The target was an IrrE N-terminal-like domain-containing protein from Nitrospirota.

Target sequence: MVRIPNKVILPFGYHIMIRQVTDSEMDRQDSNADGIWDNEAKTIYIRKRLPVTRRRYILAHELGHAWLDWQHRYLDDGKARS

Starting antibody Fv: VH: QVQLQESGPGLVKPSETLSLTCTVSGFPVTSANQHWVRQAPGKGLEWLGVINKSGRTTYNTPFTSRLTISVDTSKNQFSLKLSSVTAADTAVYYCARLHIFSLDHWGQGTLVTVSS VL: EIVLTQSPDFQSVTPKEKVTITCRASQSVSFYLHWYQQKPDQSPKLLIKHATTLLSGIPSRFSGSGSGTDFTLTINSLEAEDAATYYCQQSYSIPPTFGQGTKLEIK

Computed backbone of the complex, before any changes:
């Protein structure tokens, strides 16, 4: 059952993908992270074993990062940030 | 900006311990998972192991009895020790950083030759 | 462990032509498949991550496709500087593994 969307679309066709991943997959990147935003792939990763209310919180947090990167892409001069 | 650089002896005698250090700059060594990969001359790439942000290590199965990866946060470095080396361990050794599920920065590599 | 098999092992190519390199995994790696370029006496350079995501600074003539077990790296108009060995790599399971490599040369 999916309560978390697979995609969110911002203006100008900016597609944010949402992937729910296993603890094993996430731990290969960061054992202390519940979510990650990848600006290059425009993808949010969330631990799928978290309670749905926690996953919604993580999604909102990571969408905040994605929104900031959207603003830099369409409202700023395109300066890269690491 | 982000940079990794391997250092250590280029020649190691059989049965001794190969010891290498990777010096990291542009990010704290503890902010990412740090990997070792090697490449025998004319051959492909072979993953050796990783030390994660919390200091936990995972080694490729053939190396579990011989390989130690460690970190020195005060020097912003991580290290590889491979014991009981043979000619089969002759290779270029690379250190590399994991960032968002991929090895995005690699050191230049250092050739280690195992020979009498 | 997951074996990655690349095809071809070697290819000699005329400049400006299209090059296709395939990577087949022995079991699904989802999208956790990456492509590296390695020139002689240099370290591997990440070109494409997660099957399709082109890294910043990599020319747009490079592209990747596929998921699961079958993946393709494409160079749409080969340039002389693209002569190198190309490796696929999976990060789905431990140990991470590399394909055997595909060497490209210019005719």
């Amino acid at each position: 059952m999916v309560r978390i969307p697979n995609k969110v679309i911002l203006p100008f066709g900016y597609h944010i993908m949402i992937r729910q991943v296993t603890d094993s997959e996430m731990d290969r990147q960061d054992s202390n992270a519940d979510g990650i935003w990848d600006n290059e792939a425009k993808t949010i990763y969330i631990r799928k074993r978290l309670p749905v209310t926690r996953r919604r919180y993580i999604l909102a947090h990571e969408l905040g990062h994605a929104w900031l990167d959207w603003q830099h892409r369409y409202l700023d001069d395109g300066k890269a940030r690491s | 900006q982000v940079q990794l650089q391997e250092s250590g002896p280029g020649l190691v005698k059989p049965s001794e311990t190969l010891s290498l250090t990777c010096t990291v700059s542009g990010f704290p060594v503890t902010s990412a998972n740090q990997h070792w990969v090697r490449q025998a001359p004319g051959k492909g790439l072979e993953w050796l192991g990783v030390i994660n942000k919390s200091g936990r290590t995972t080694y490729n199965t053939p190396f579990t009895s011989r390989l130690t990866i460690s970190v020195d946060t005060s020097k912003n470095q991580f290290s590889l020790k491979l014991s009981s080396v043979t000619a089969a361990d002759t290779a270029v050794y690379y250190c590399a950083r994991l960032h968002i599920f991929s090895l995005d920065h690699w050191g230049q590599g250092t050739l280690v030759t195992v020979s009498s | 462990e997951i074996v990655l098999t690349q095809s071809p092992d070697f290819q000699s190519v005329t400049p400006k032509e299209k090059v296709t390199i395939t990577c087949r995994a022995s079991q699904s790696v989802s999208f956790y498949l990456h492509w590296y370029q390695q020139k002689p006496d240099q370290s591997p350079k990440l070109l494409i991550k997660h099957a399709t995501t082109l890294l910043s600074g990599i020319p747009s003539r490079f592209s990747g496709s596929g998921s699961g077990t079958d993946f393709t790296l494409t160079i749409n108009s080969l340039e002389a500087e693209d002569a190198a060995t190309y490796y696929c790599q999976q990060s789905y399971s431990i140990p991470p593994t590399f394909g055997q490599g595909t060497k490209l040369e210019i005719k």

Every structure and binding outcome described here was computed rather than measured.

## Light position 53

The predicted effect of swapping light Thr53 to Asn (numbering runs sequentially along each chain) was severely detrimental to affinity. In the starting design, the first baseline, this CDR-L2 threonine rested against target Glu40 and Ala41. With asparagine, no reliable complex emerged, perhaps because the amide offered too little nonpolar surface. Threonine stayed.

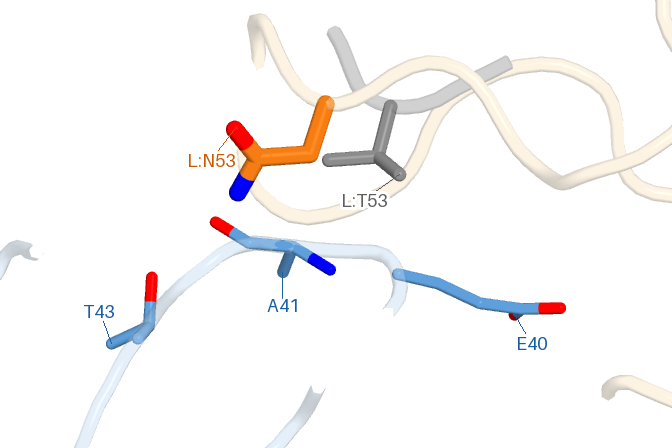
Light Thr53 to Asn, with the old side chain gray, the new one orange, and target Glu40, Ala41 and Thr43 blue. Only one of the repeated predictions is pictured each time, with dashes for its possible hydrogen bonds; some don't hold up in repeat predictions, and the text doesn't count them.

## Heavy position 100 and light position 49

Introducing heavy Ile100 to His with light Lys49 to Asn gave far looser predicted binding. The isoleucine had lain against target Asp38 and hydrogen-bonded through its backbone to target Gln29, while the lysine had formed salt bridges with target Asp38 and Glu40. The variant could not be placed with confidence. Losing the charge pairing was a plausible cause, but neither swap was tested alone.

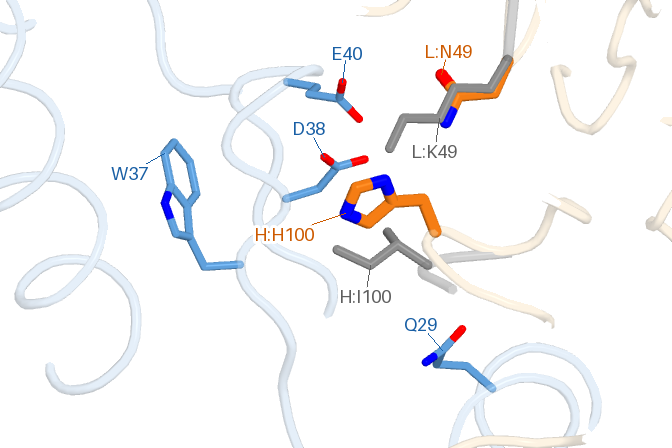
Heavy Ile100 to His and light Lys49 to Asn, overlaid on the baseline pose near target Gln29, Trp37, Asp38 and Glu40.

## Heavy positions 52 and 56

The variant combining heavy Asn52 to Ser and heavy Arg56 to Lys was expected to bind about as tightly as the baseline. Neither CDR-H2 position touched the target consistently, before or after, which probably explained the tolerance. The swaps were not kept.

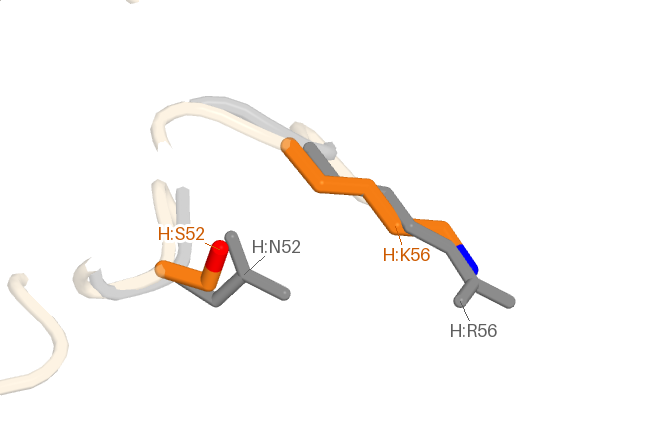
Heavy Asn52 to Ser and Arg56 to Lys, with no target residue near enough to draw.

## Light position 53 again

The light Thr53 to Leu variant was predicted to keep roughly the baseline's affinity. Leucine leaned on target Glu40 and Ala41 just as threonine had, suggesting that this contact needed some nonpolar surface but no hydroxyl. The baseline was unchanged.

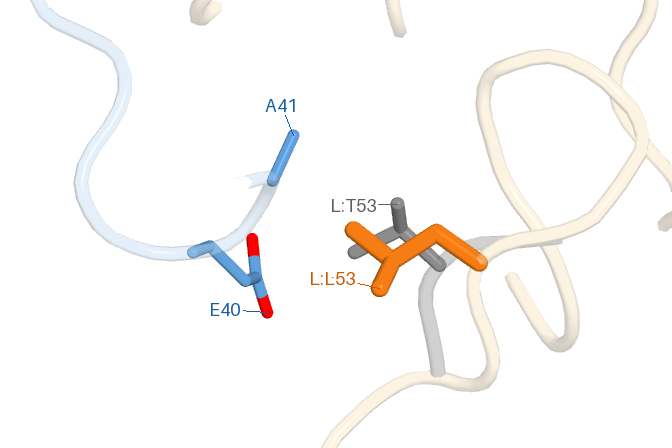
Light Thr53 to Leu beside target Glu40 and Ala41.

## Light position 92

Tighter binding was computed for light Tyr92 to Lys. The backbone hydrogen bond from this CDR-L3 position to target Arg28 survived, and the lysine also lay along target Glu25 and formed a salt bridge with it. Elsewhere, light Phe31 gained contact with target Val21. The added charge pair likely drove the improvement, and this variant became the baseline.

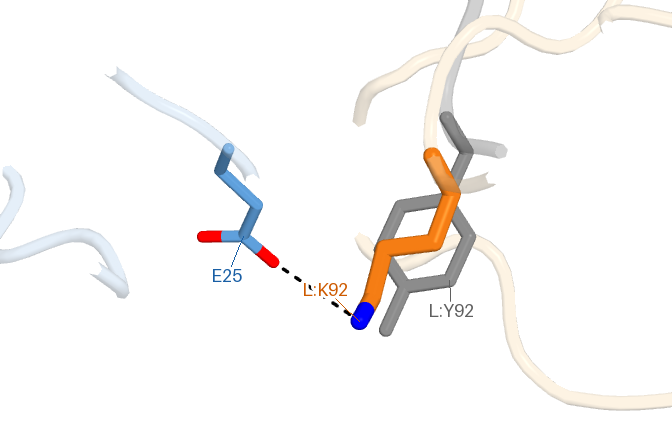
Light Tyr92 to Lys beside target Glu25.

## Light position 31

With light Phe31 to Gln, predicted binding went down. The CDR-L1 ring had covered target Arg19, Val21 and Tyr45, whereas glutamine only hydrogen-bonded to Arg19. Heavy Phe101 also lost contact with target Met26. A polar bond apparently could not replace broad packing, so phenylalanine stayed.

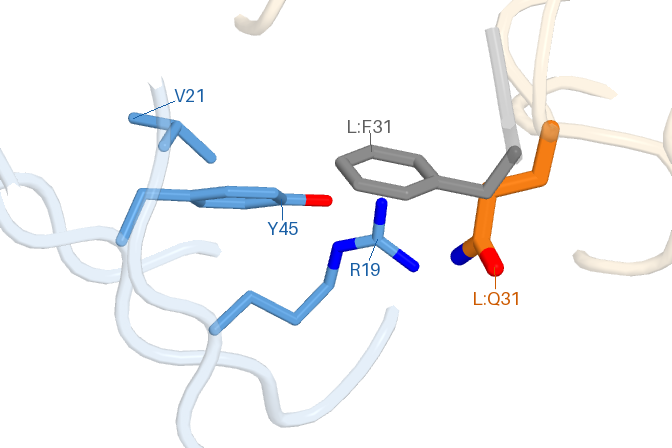
Light Phe31 to Gln near target Arg19, Val21 and Tyr45.

## Heavy position 33 and light position 32

Together, heavy Asn33 to Leu and light Tyr32 to Thr had a strongly detrimental effect on modelled affinity. The asparagine had hydrogen-bonded to the backbone of target Arg28 and Gln29, which a leucine side chain cannot do. The tyrosine had both touched and hydrogen-bonded to target Glu25, a long reach for threonine. No dependable binding arrangement was found, and either swap could have been responsible.

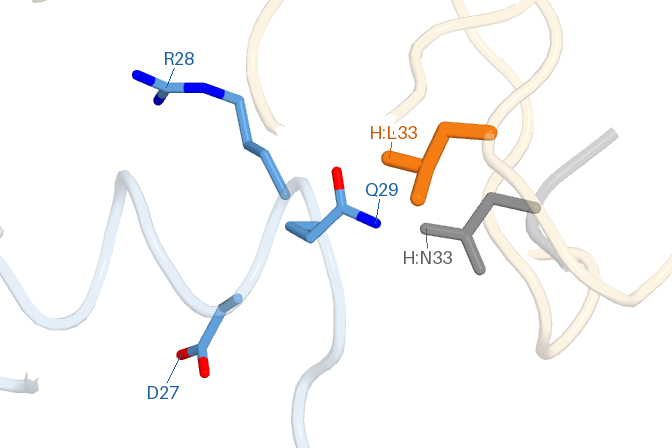
Heavy Asn33 to Leu near target Asp27, Arg28 and Gln29.

## Light positions 32 and 94

When light Tyr32 to Phe and light Ile94 to Ser were introduced, predicted binding tightened. Phenylalanine stayed against target Glu25 but gave up the hydrogen bond. Serine only grazed target Arg28, where isoleucine had packed, and light Ser91 gained a backbone hydrogen bond to that arginine. The smaller residue may have let Arg28 settle against the loop, though neither swap could be credited separately. Both entered the baseline.

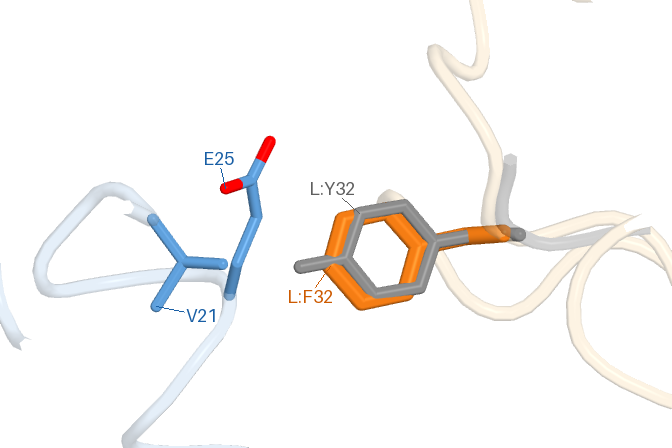
Light Tyr32 to Phe near target Val21 and Glu25.

## Light position 32

The light Phe32 to Arg variant was expected to bind far more weakly than the baseline. The ring had rested on target Glu25, and although arginine could in principle pair with that acid, no credible complex formed. The site seemed to favor a ring over another positive charge, possibly because light Lys92 already paired with the glutamate.

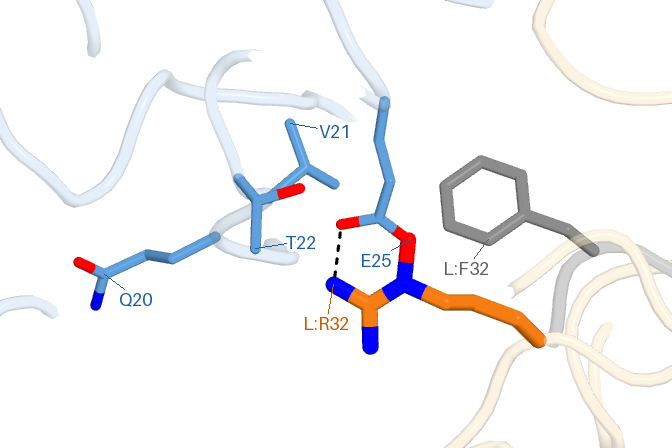
Light Phe32 to Arg near target Gln20, Val21, Thr22 and Glu25.

## Heavy and light positions 32

The variant with heavy Ala32 to Gly and light Phe32 to Met lost predicted affinity. Methionine still touched target Glu25, and neither alanine nor glycine made lasting target contact. Light His50 gained packing against target Tyr45, but heavy Asn33 lost its hydrogen bond to the backbone of target Gln29. Glycine may have loosened CDR-H1, or methionine may have fitted less well than a rigid ring. Neither was kept.

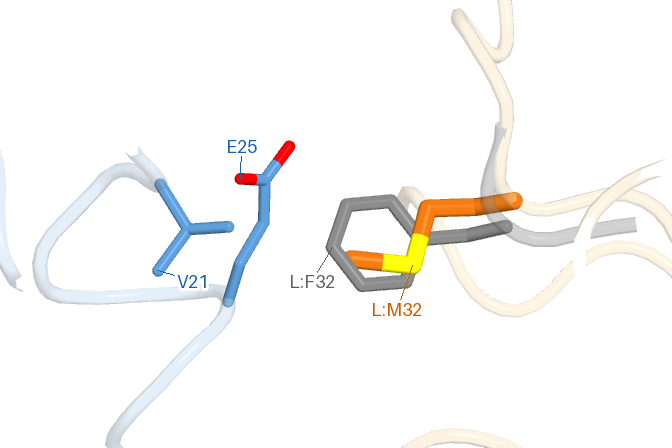
Light Phe32 to Met near target Val21 and Glu25.

## Heavy position 101

Much weaker binding was computed for heavy Phe101 to Ser. This CDR-H3 ring had nestled against target Met26, Gln29 and Tyr45, with its backbone hydrogen-bonded to Gln29. Serine left the antibody without a convincing placement, presumably because so small and polar a side chain could not fill that space.

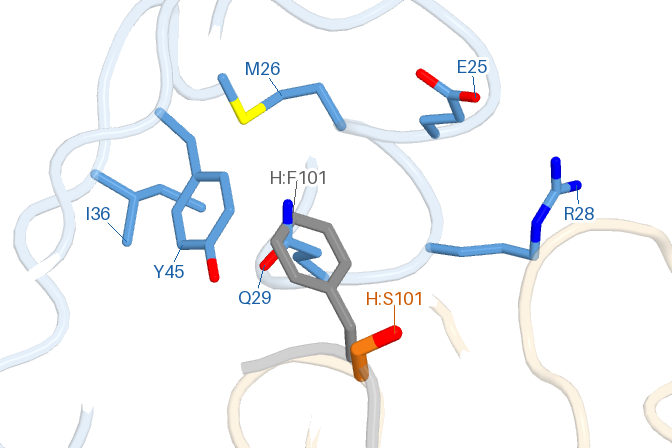
Heavy Phe101 to Ser among target Glu25, Met26, Arg28, Gln29, Ile36 and Tyr45.

## Heavy position 101 again

With heavy Phe101 to Trp, predicted binding went up. Tryptophan preserved the phenylalanine's contacts, extended to target Val21, Glu25 and Arg28, and hydrogen-bonded to the backbone of Glu25. The larger ring and its NH donor apparently outweighed a lost contact between heavy Leu98 and target Gln29. This variant became the baseline.

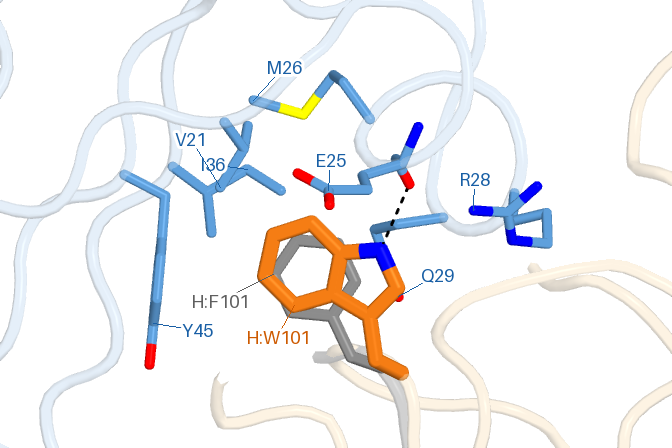
Heavy Phe101 to Trp among target Val21, Glu25, Met26, Arg28, Gln29, Ile36 and Tyr45.

## Heavy position 54

Essentially no effect on affinity was expected from heavy Ser54 to Glu. Serine had made no regular contact from this CDR-H2 site. Glutamate hydrogen-bonded to target Ser31 and Asn32 but brought its negative charge close to target Asp30. Attraction and repulsion may have cancelled, and serine was retained.

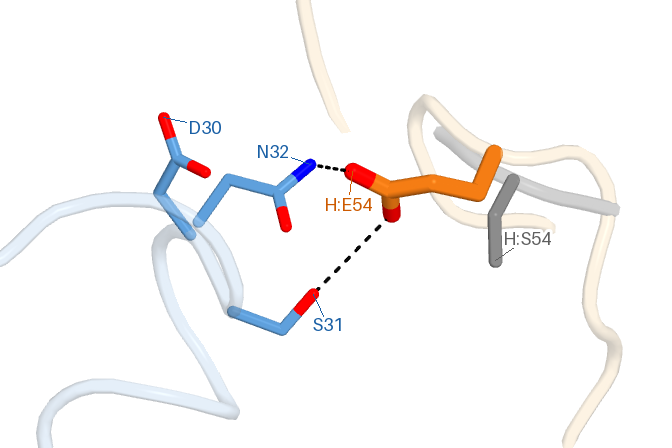
Heavy Ser54 to Glu near target Asp30, Ser31 and Asn32.

## Light position 56

Introducing light Ser56 to Arg left predicted binding about steady. Both residues hydrogen-bonded to target Glu40 through the CDR-L2 backbone, and arginine added no salt bridge. The side chain therefore seemed to matter little, and the baseline stood.

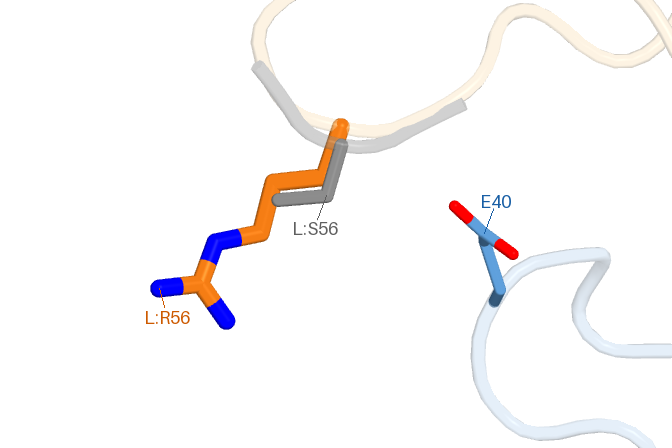
Light Ser56 to Arg beside target Glu40.

## Heavy position 101 and light position 53

The variant pairing heavy Trp101 to Asp with light Thr53 to Val was expected to bind far more weakly than the baseline. Tryptophan had spanned the target from Val21 and Tyr45 to the helix bearing Glu25 and Gln29, while the threonine had touched only target Ala41. No trustworthy complex remained. Replacing the large ring with a small acid near Glu25 seemed the likelier cause, although the swaps were not separated.

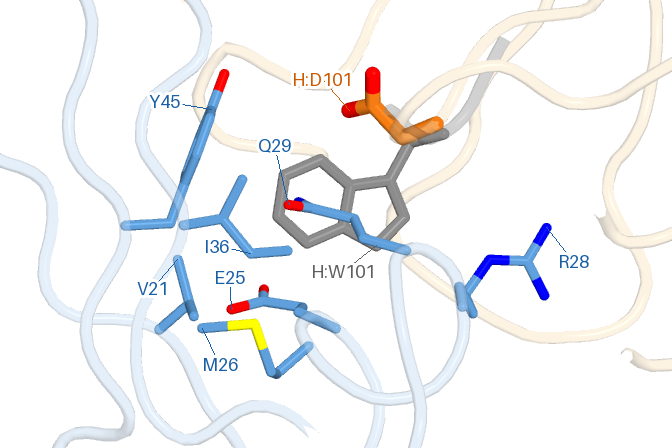
Heavy Trp101 to Asp among target Val21, Glu25, Met26, Arg28, Gln29, Ile36 and Tyr45.

## What the predictions favored

The best design carried heavy Phe101 to Trp and the light swaps Tyr32 to Phe, Tyr92 to Lys and Ile94 to Ser. It was predicted to bind far better than the start, with a confidently modelled interface.

Final design: VH: QVQLQESGPGLVKPSETLSLTCTVSGFPVTSANQHWVRQAPGKGLEWLGVINKSGRTTYNTPFTSRLTISVDTSKNQFSLKLSSVTAADTAVYYCARLHIWSLDHWGQGTLVTVSS VL: EIVLTQSPDFQSVTPKEKVTITCRASQSVSFFLHWYQQKPDQSPKLLIKHATTLLSGIPSRFSGSGSGTDFTLTINSLEAEDAATYYCQQSKSSPPTFGQGTKLEIK

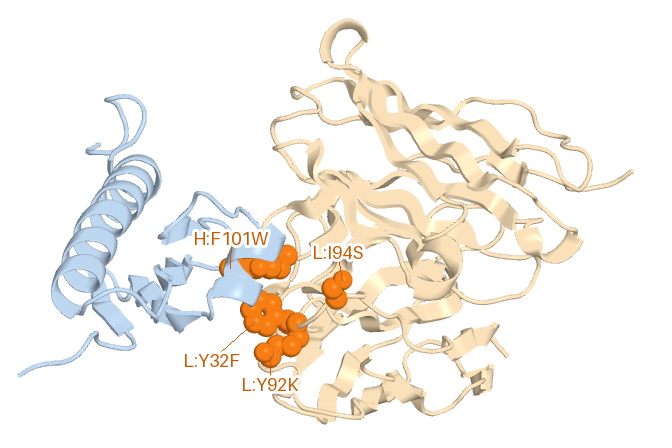
The final complex, with the target pale blue, the binder pale orange and side chains differing from the start as orange spheres.

The predictions favored aromatic packing on and beside the target helix bearing Glu25, Met26, Arg28 and Gln29. Tryptophan did best at heavy 101, with phenylalanine at light 32 against Glu25 and at light 31 against target Arg19, Val21 and Tyr45.

Around these rings, lysines met the target's acids: light Lys92 paired with Glu25, light Lys49 with Asp38 and Glu40, and heavy Lys53 with Asp30, though only the first was tested alone. Hydrogen bonds from heavy Asn33 and the backbones of heavy Ile100, light Ser91 and light Lys92 held the stretch at target Arg28 and Gln29. Light 53 accepted threonine or leucine, and swaps at heavy 52, 54 and 56 or light 56 changed little.

The predictions argued against asparagine at light 53 and, most consistently, against trading an interface ring for a small, polar or charged side chain, even where a hydrogen bond or an opposite charge lay within reach.